The target is nucleoid-associated protein E6I53_00730.

Target sequence: MLRQVQQMQGRMEKLQKDLEHENVEASAGGGAVTAVVSGTQKIVSVRIEADAASDVEMLQDLVVAAVNEAIEKSKQMASDKMQALTSGLGLPPGLL

Starting minibinder sequence: SNAPVNLTPAVREELIELLIAMIERKPQYFSEEQLEALREILEKLERGEEITEDELEKIREAYRAVFLN

A model of the two together, with the target as the first chain:
């Protein structure tokens, strides 16, 4: 029991570290804004092309779009890794 | 639902290990109410009692909370 729980804790810790260090990105406006988000849904960076900075209202919309899409990609990556962990435990499909 | 969940002994053991790991390693992701519910479910599993679908959903919510914040 204790050794098996410690192994489970190690698997969870590895997954958490993988999510913290793996990034996804999304762009809006044909590359005018690019957002990078970690697997834990932390915003890592936002890059804005100089030409996009001239229209603040459009820029605001593009930032929202890029960040939201990057967050959705991050949620999908985390979901895929959690499903891999569940499967590696030998749990039935759909249990968790 | 309060319908019982059919768990093989192997699956029961894996859920016990998962619950212990989550409660001990990641308590900061849970409210006190969630922690109490998870401990009660853990005790039921350790006693060999059946858990309900509603209780399994609480395990799912806890599992997601640890990784998705």
């Amino acid at each position: 029991m204790l050794r098996q729980v410690q192994q489970m804790q190690g698997r969870m810790e590895k997954l958490q570290k993988d999510l913290e260090h793996e990034n996804v990105e999304a762009s809006a406006g044909g590359g005018a804004v690019t957002a990078v988000v970690s697997g834990t849904q932390k915003i890592v960076s936002v890059r804005i092309e100089a030409d996009a900075a001239s229209d603040v209202e459009m820029l605001q919309d593009l930032v929202v779009a890029a960040v939201n899409e990057a967050i959705e990609k991050s949620k999908q990556m985390a979901s895929d890794k959690m499903q891999a962990l569940t499967s590696g435990l030998g749990l039935p499909p759909g249990l968790l | 639902s309060n319908a019982p969940v059919n768990l093989t002994p192997a699956v029961r053991e894996e859920l016990i290990e998962l619950l212990i790991a989550m409660i001990e390693r990641k308590p900061q992701y849970f409210s006190e109410e969630q922690l109490e519910a998870l401990r009660e479910i853990l005790e039921k599993l350790e006693r060999g009692e059946e858990i309900t679908e509603d209780e399994l959903e609480k395990i799912r919510e806890a599992y997601r909370a640890v990784f998705l914040n």

All structures and outcomes here are computational predictions, and none has been tested experimentally.

## Mutant 1

E14R+F67R is a far poorer predicted binder than the starting design, the initial incumbent. Binder E14 originally rests on target L91, while F67 in helix 3 sits among target M12, L15, L19, M82 and L85. The mutant cannot be placed reliably on the target. A charge in that hydrophobic pocket is the likelier cause, although the mutations are not separated.

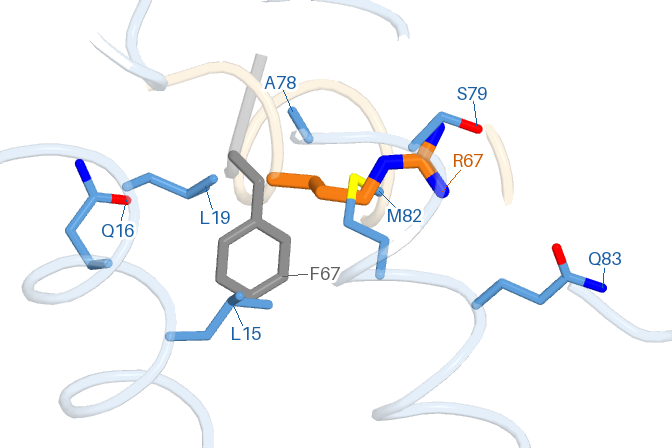
F67R overlaid on the incumbent's pose, with the old side chain gray, the new one orange and target residues, including L15, L19 and M82, blue. Here and below, any dashes link polar atoms that lie close in one sampled model; the discussion ignores those that don't recur across predictions.

## Mutant 2

I20V+A21G+I59T is expected to hurt binding severely. In the incumbent, I20 meets target V5, A21 meets target M8 and Q9, and I59 grazes target L96. No dependable complex emerges for the mutant. All three mutations remove nonpolar surface, and glycine may also loosen helix 1.

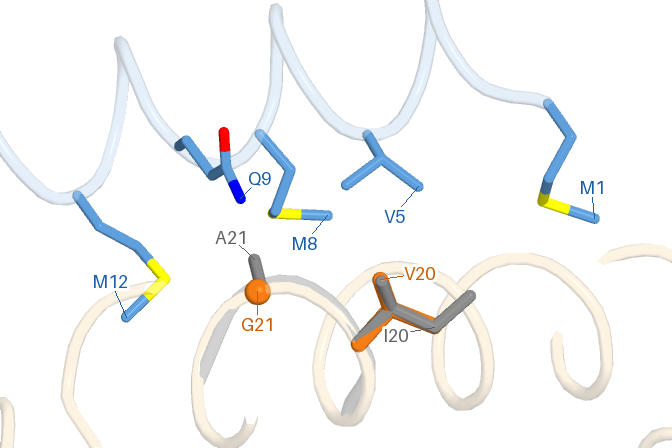
I20V and A21G overlaid on the incumbent's pose, near target V5, M8 and Q9.

## Mutant 3

Predicted affinity is much lower with Y63E+F67H. Binder Y63 normally lies against target M82, L85 and L96, hydrogen bonding to T86 and the M82 backbone. The mutant's binding mode is uncertain, plausibly because two large aromatic residues give way to polar ones on a mostly hydrophobic surface.

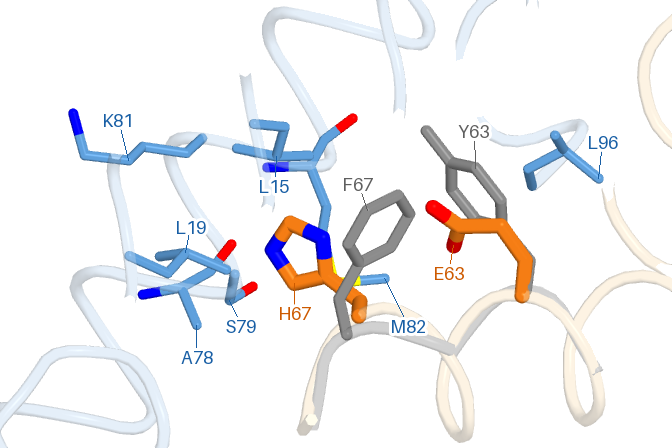
Y63E and F67H overlaid on the incumbent's pose, near target L15, L19, M82 and L96.

## Mutant 4

E17D+K26Q+R60V is predicted to impair binding greatly. In the incumbent, E17 leans on target Q4 and V5, K26 brushes target M12 and Q16, and R60 contacts target L96 while hydrogen bonding to the G94 and L95 backbone. Aspartate has less reach than glutamate and valine cannot supply those bonds, but without a reliable pose the cause remains open.

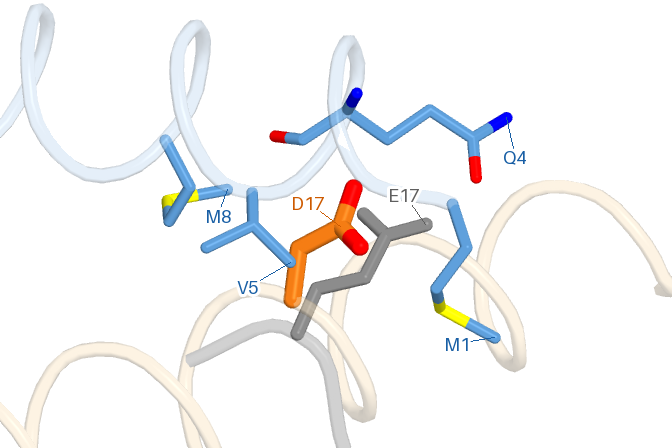
E17D beside target M1, Q4, V5 and M8.

## Mutant 5

E17R+V66S+F67H gives a much poorer predicted binder, with no trustworthy placement. Binder V66 and F67 both cover target M12 in the incumbent, so making them polar probably weakens a shared hydrophobic patch. The effect of arginine at binder position 17 cannot be disentangled.

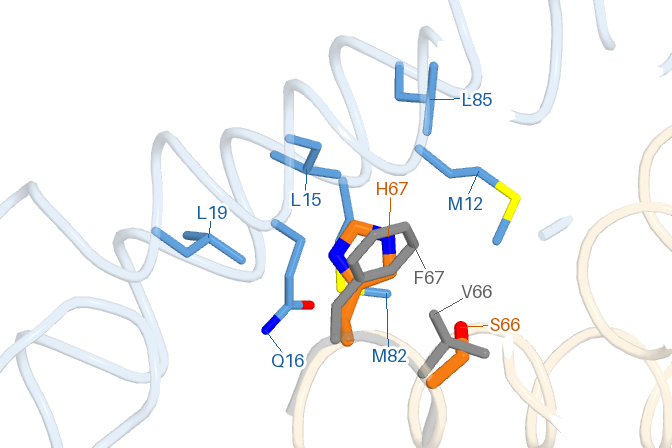
V66S and F67H overlaid on the incumbent's pose, near target M12, L15, L19 and M82.

## Mutant 6

E17I is predicted to improve binding greatly, and this mutant becomes the incumbent. Isoleucine keeps the glutamate's contacts with target Q4 and V5 and adds M8. Elsewhere, the binder's V66 backbone gains a hydrogen bond to target Q16, while binder A21 loses contact with target Q9. The valine and methionine on this target helix probably suit a hydrophobic neighbor better than a carboxylate, which is costly to strip of water.

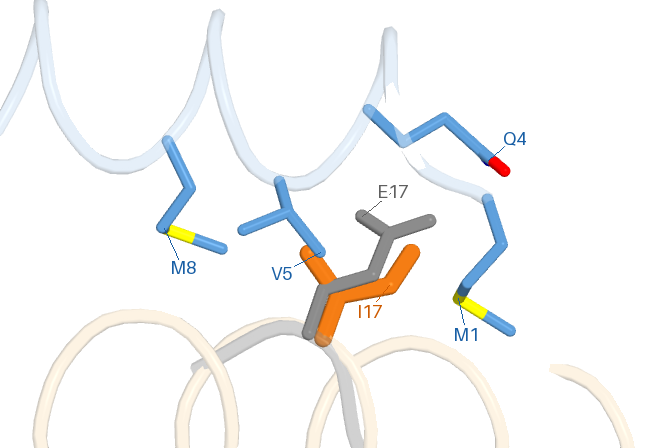
E17I beside target M1, Q4, V5 and M8.

## Mutant 7

With V11E+E14G+A21M, predicted affinity is far lower than the new incumbent's. Binder position 11 trades target L91 for L95 while keeping P92, and G14 only skims target L89 and L91. Binder M21 spreads over target V5, M8 and M12, but binder I17 and L18 lose M8, and M22 loses M12. The long methionine may displace its neighbors, and glutamate may be ill suited to the nonpolar target loop.

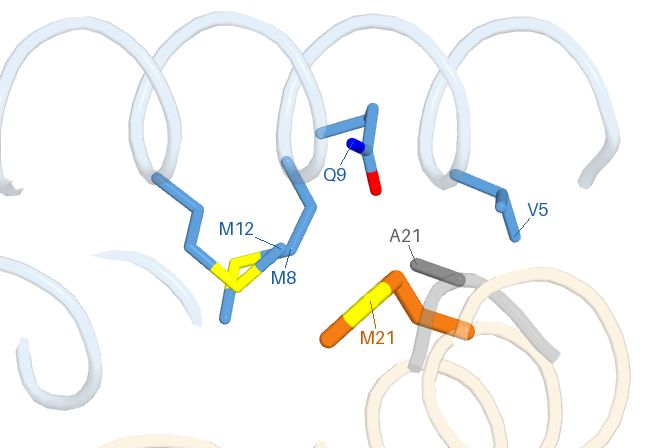
A21M beside target V5, M8, Q9 and M12.

## Mutant 8

L18I+R64I+F67H is expected to hurt considerably. In the incumbent, L18 touches target M8, and R64 and F67 share target M82; the mutant's contacts cannot be assigned with confidence. Every mutant carrying F67H has fared this way, which implicates the loss of phenylalanine without isolating it.

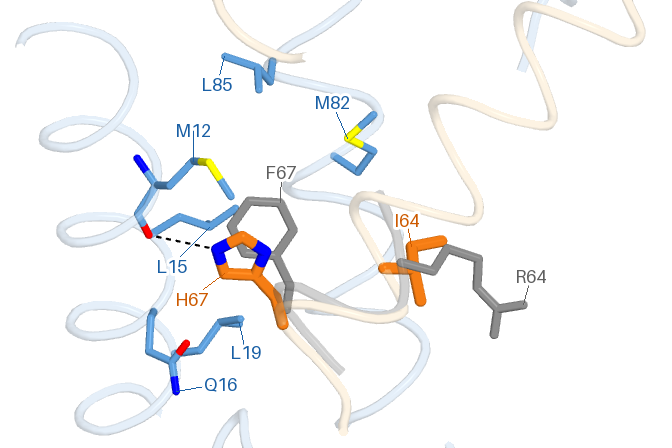
R64I and F67H with target M12, L15, L19, M82 and L85.

## Mutant 9

R60V+L68F is a far poorer predicted binder. Binder F68 extends beyond target M82 to T40, Q41 and A78. Binder V60 touches target L95 and L96 but lacks the arginine's hydrogen bonds to the target backbone, and the bonds from binder Y63 to target T86 and binder V66 to target Q16 also disappear. The added packing may not compensate for these polar links.

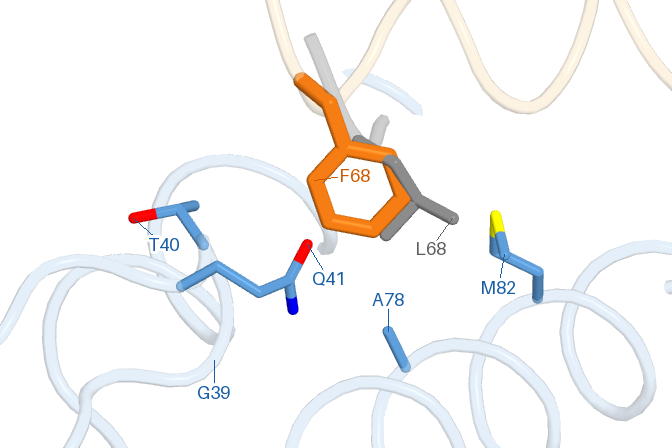
L68F beside target T40, Q41, A78 and M82.

## Mutant 10

L15R+E24D lowers predicted affinity sharply. Binder L15 rests on target L95, whereas arginine finds no stable partner, and binder L56 loses L95 too. Binder position 24 has only marginal contact with target Q9 before and after, so the charge beside the target's leucine-rich tail is the more plausible culprit.

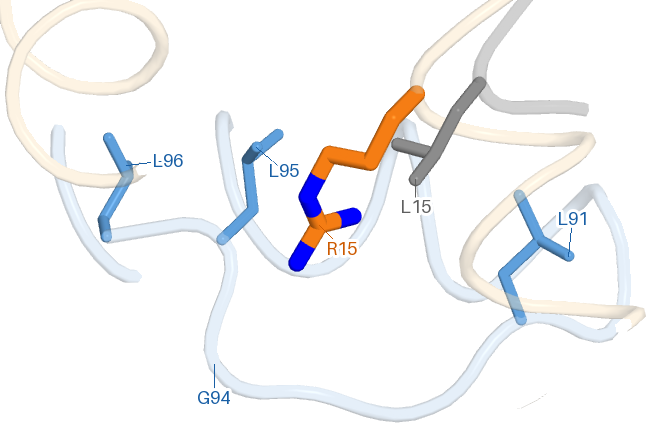
L15R near target L91, G94, L95 and L96.

## Mutant 11

A21V+R25K+Y63L leaves predicted affinity essentially unchanged, and the incumbent stays. Binder V21 adds target V5, Q9 and M12 to its M8 contact. The salt bridge to target E13 passes from binder position 25 to K26. Binder L63 retains target M82 and L96 but loses L85 and the tyrosine's hydrogen bonds. Gains and losses may cancel.

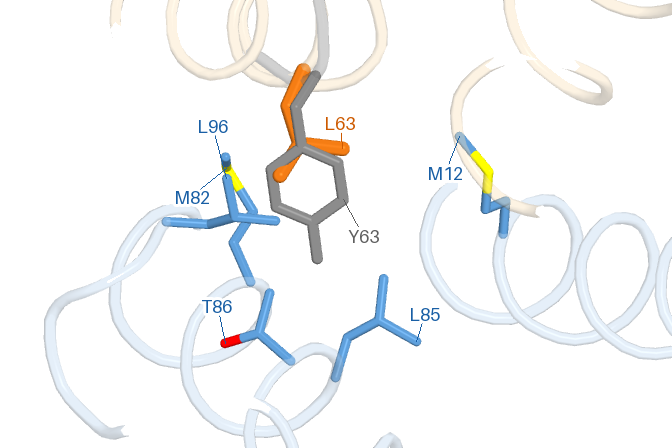
Y63L with target M82, L85, T86 and L96.

## Mutant 12

L15A alone is predicted to impair binding severely. Alanine gives up the leucine's contact with target L95 and scarcely reaches L91. Helix 3 is affected too, losing its hydrogen bonds to target T86 and Q16 and the contact between binder F67 and target L85. Together with L15R, this suggests that hydrophobic bulk here holds the target's tail and steadies the wider interface.

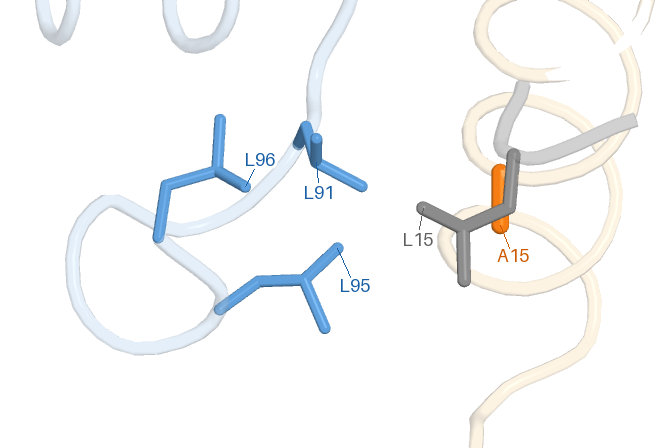
L15A near target L91, L95 and L96.

## Mutant 13

Y29T+Y63I is a poorer predicted binder. Of the contacts made by binder Y63, isoleucine keeps only target L96, and T29 loses a glancing contact with target Q16. The salt bridge from binder R25 to target E13 also goes. Unlike leucine at position 63, isoleucine misses target M82, so side-chain shape may matter, though the accompanying mutations differ.

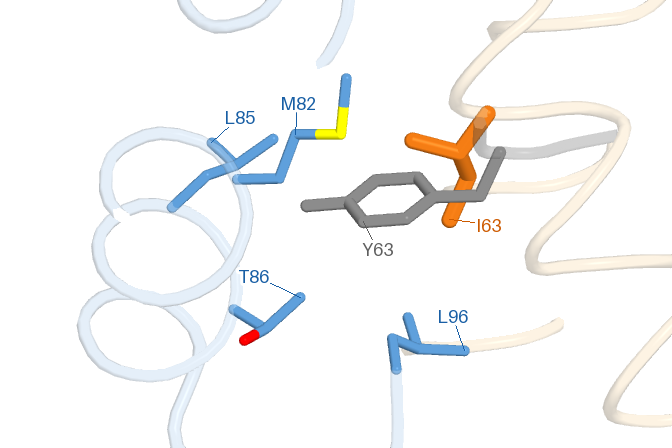
Y63I with target M82, L85, T86 and L96.

## Mutant 14

L18Q+R60K+V66A is expected to hurt greatly, and yields no credible complex. Glutamine puts a polar group where binder L18 meets target M8, and alanine offers less cover for target M12. Lysine preserves the charge of binder R60 but not its forked hydrogen-bonding group. Any of these could contribute.

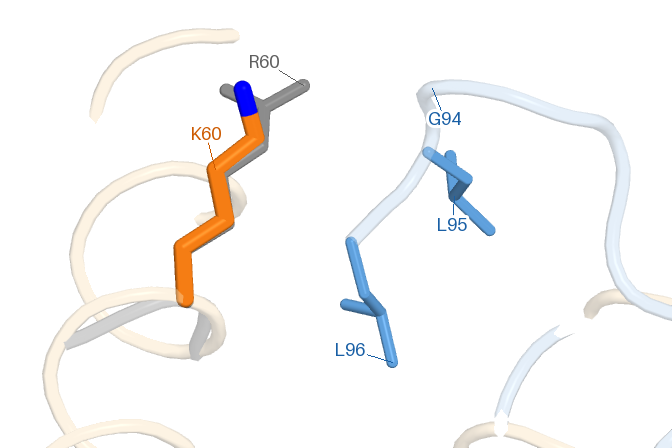
R60K overlaid on the incumbent's pose, near target G94, L95 and L96.

## Mutant 15

Predicted affinity is higher with A10E+E14G+L68H, and all three join E17I in the incumbent. The new residues make only faint contacts: E10, where alanine had none, with target L89; G14 with L89 and L91; and H68 with Q41 instead of M82. However, binder L15 now meets target L91, and binder I17 and L18 reach target L89, although L18 leaves target M8 and hydrogen bonds to target G94 and T86 are lost.

Removing the side chain of binder E14 may let the target's leucines settle against helix 1. Mutant 7 also carries G14 and gains similar contacts, so its other mutations may have masked a benefit, but E14G is never tested alone.

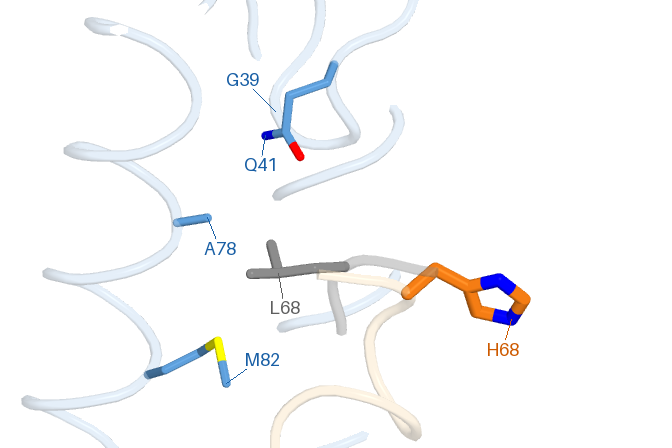
L68H near target G39, Q41, A78 and M82.

## Mutant 16

R25G+E57Q is expected to help, and both mutations are kept. In the incumbent, R25 lies on target M12, whereas glycine merely grazes Q9. Neighboring binder K26 now forms a salt bridge with target E13 and both contacts and hydrogen bonds to Q16, while binder E24 loses a bond to target Q9. Removing the arginine may make room for K26. Binder position 57 has no persistent target contact in either form, so the contacts reveal no role for E57Q.

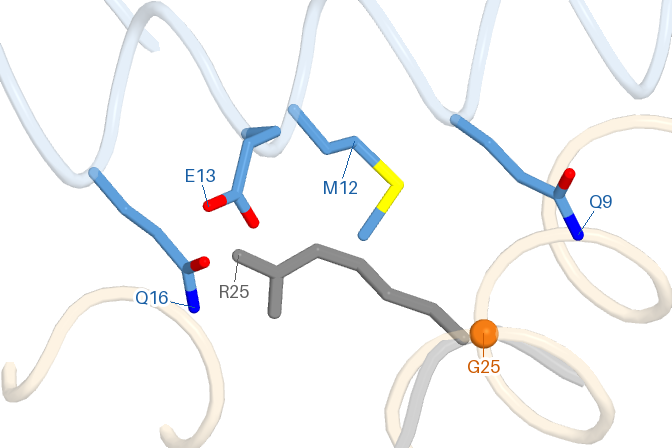
R25G near target Q9, M12, E13 and Q16.

## Final design and target preferences

The best design is mutant 16, a far better predicted binder than the start, carrying A10E+E14G+E17I+R25G+E57Q+L68H.

Final sequence: SNAPVNLTPEVREGLIILLIAMIEGKPQYFSEEQLEALREILEKLERGEEITEDELQKIREAYRAVFHN

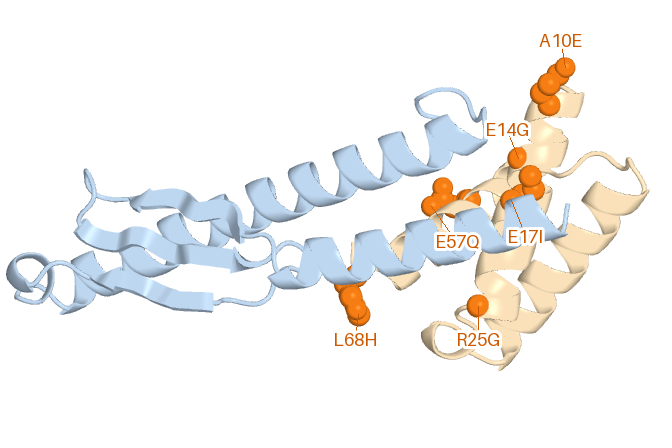
The final complex, with the target pale blue, the binder pale orange and side chains that differ from the start as orange spheres.

The predictions favor a broad hydrophobic face built from binder helices 1 and 3. The firmest evidence, from single mutations, supports isoleucine at position 17 against the target's N-terminal helix and leucine at position 15 against its C-terminal tail. Combined mutations suggest keeping binder F67 in the pocket formed by target M12, L15, L19 and M82, nonpolar residues at binder positions 18 and 66, and a side chain at 63 that reaches target M82 and L96, such as tyrosine or possibly leucine.

At the edges, the favored design uses binder R60 to hydrogen bond to the target tail's backbone and binder K26 to engage target E13 and Q16. Alanine or valine appears acceptable at binder position 21, and glycine at 14 and 25 may give neighbors room. The predictions argue against placing charged or polar residues in the hydrophobic face, shrinking its anchors, or adding bulk at the expense of existing contacts.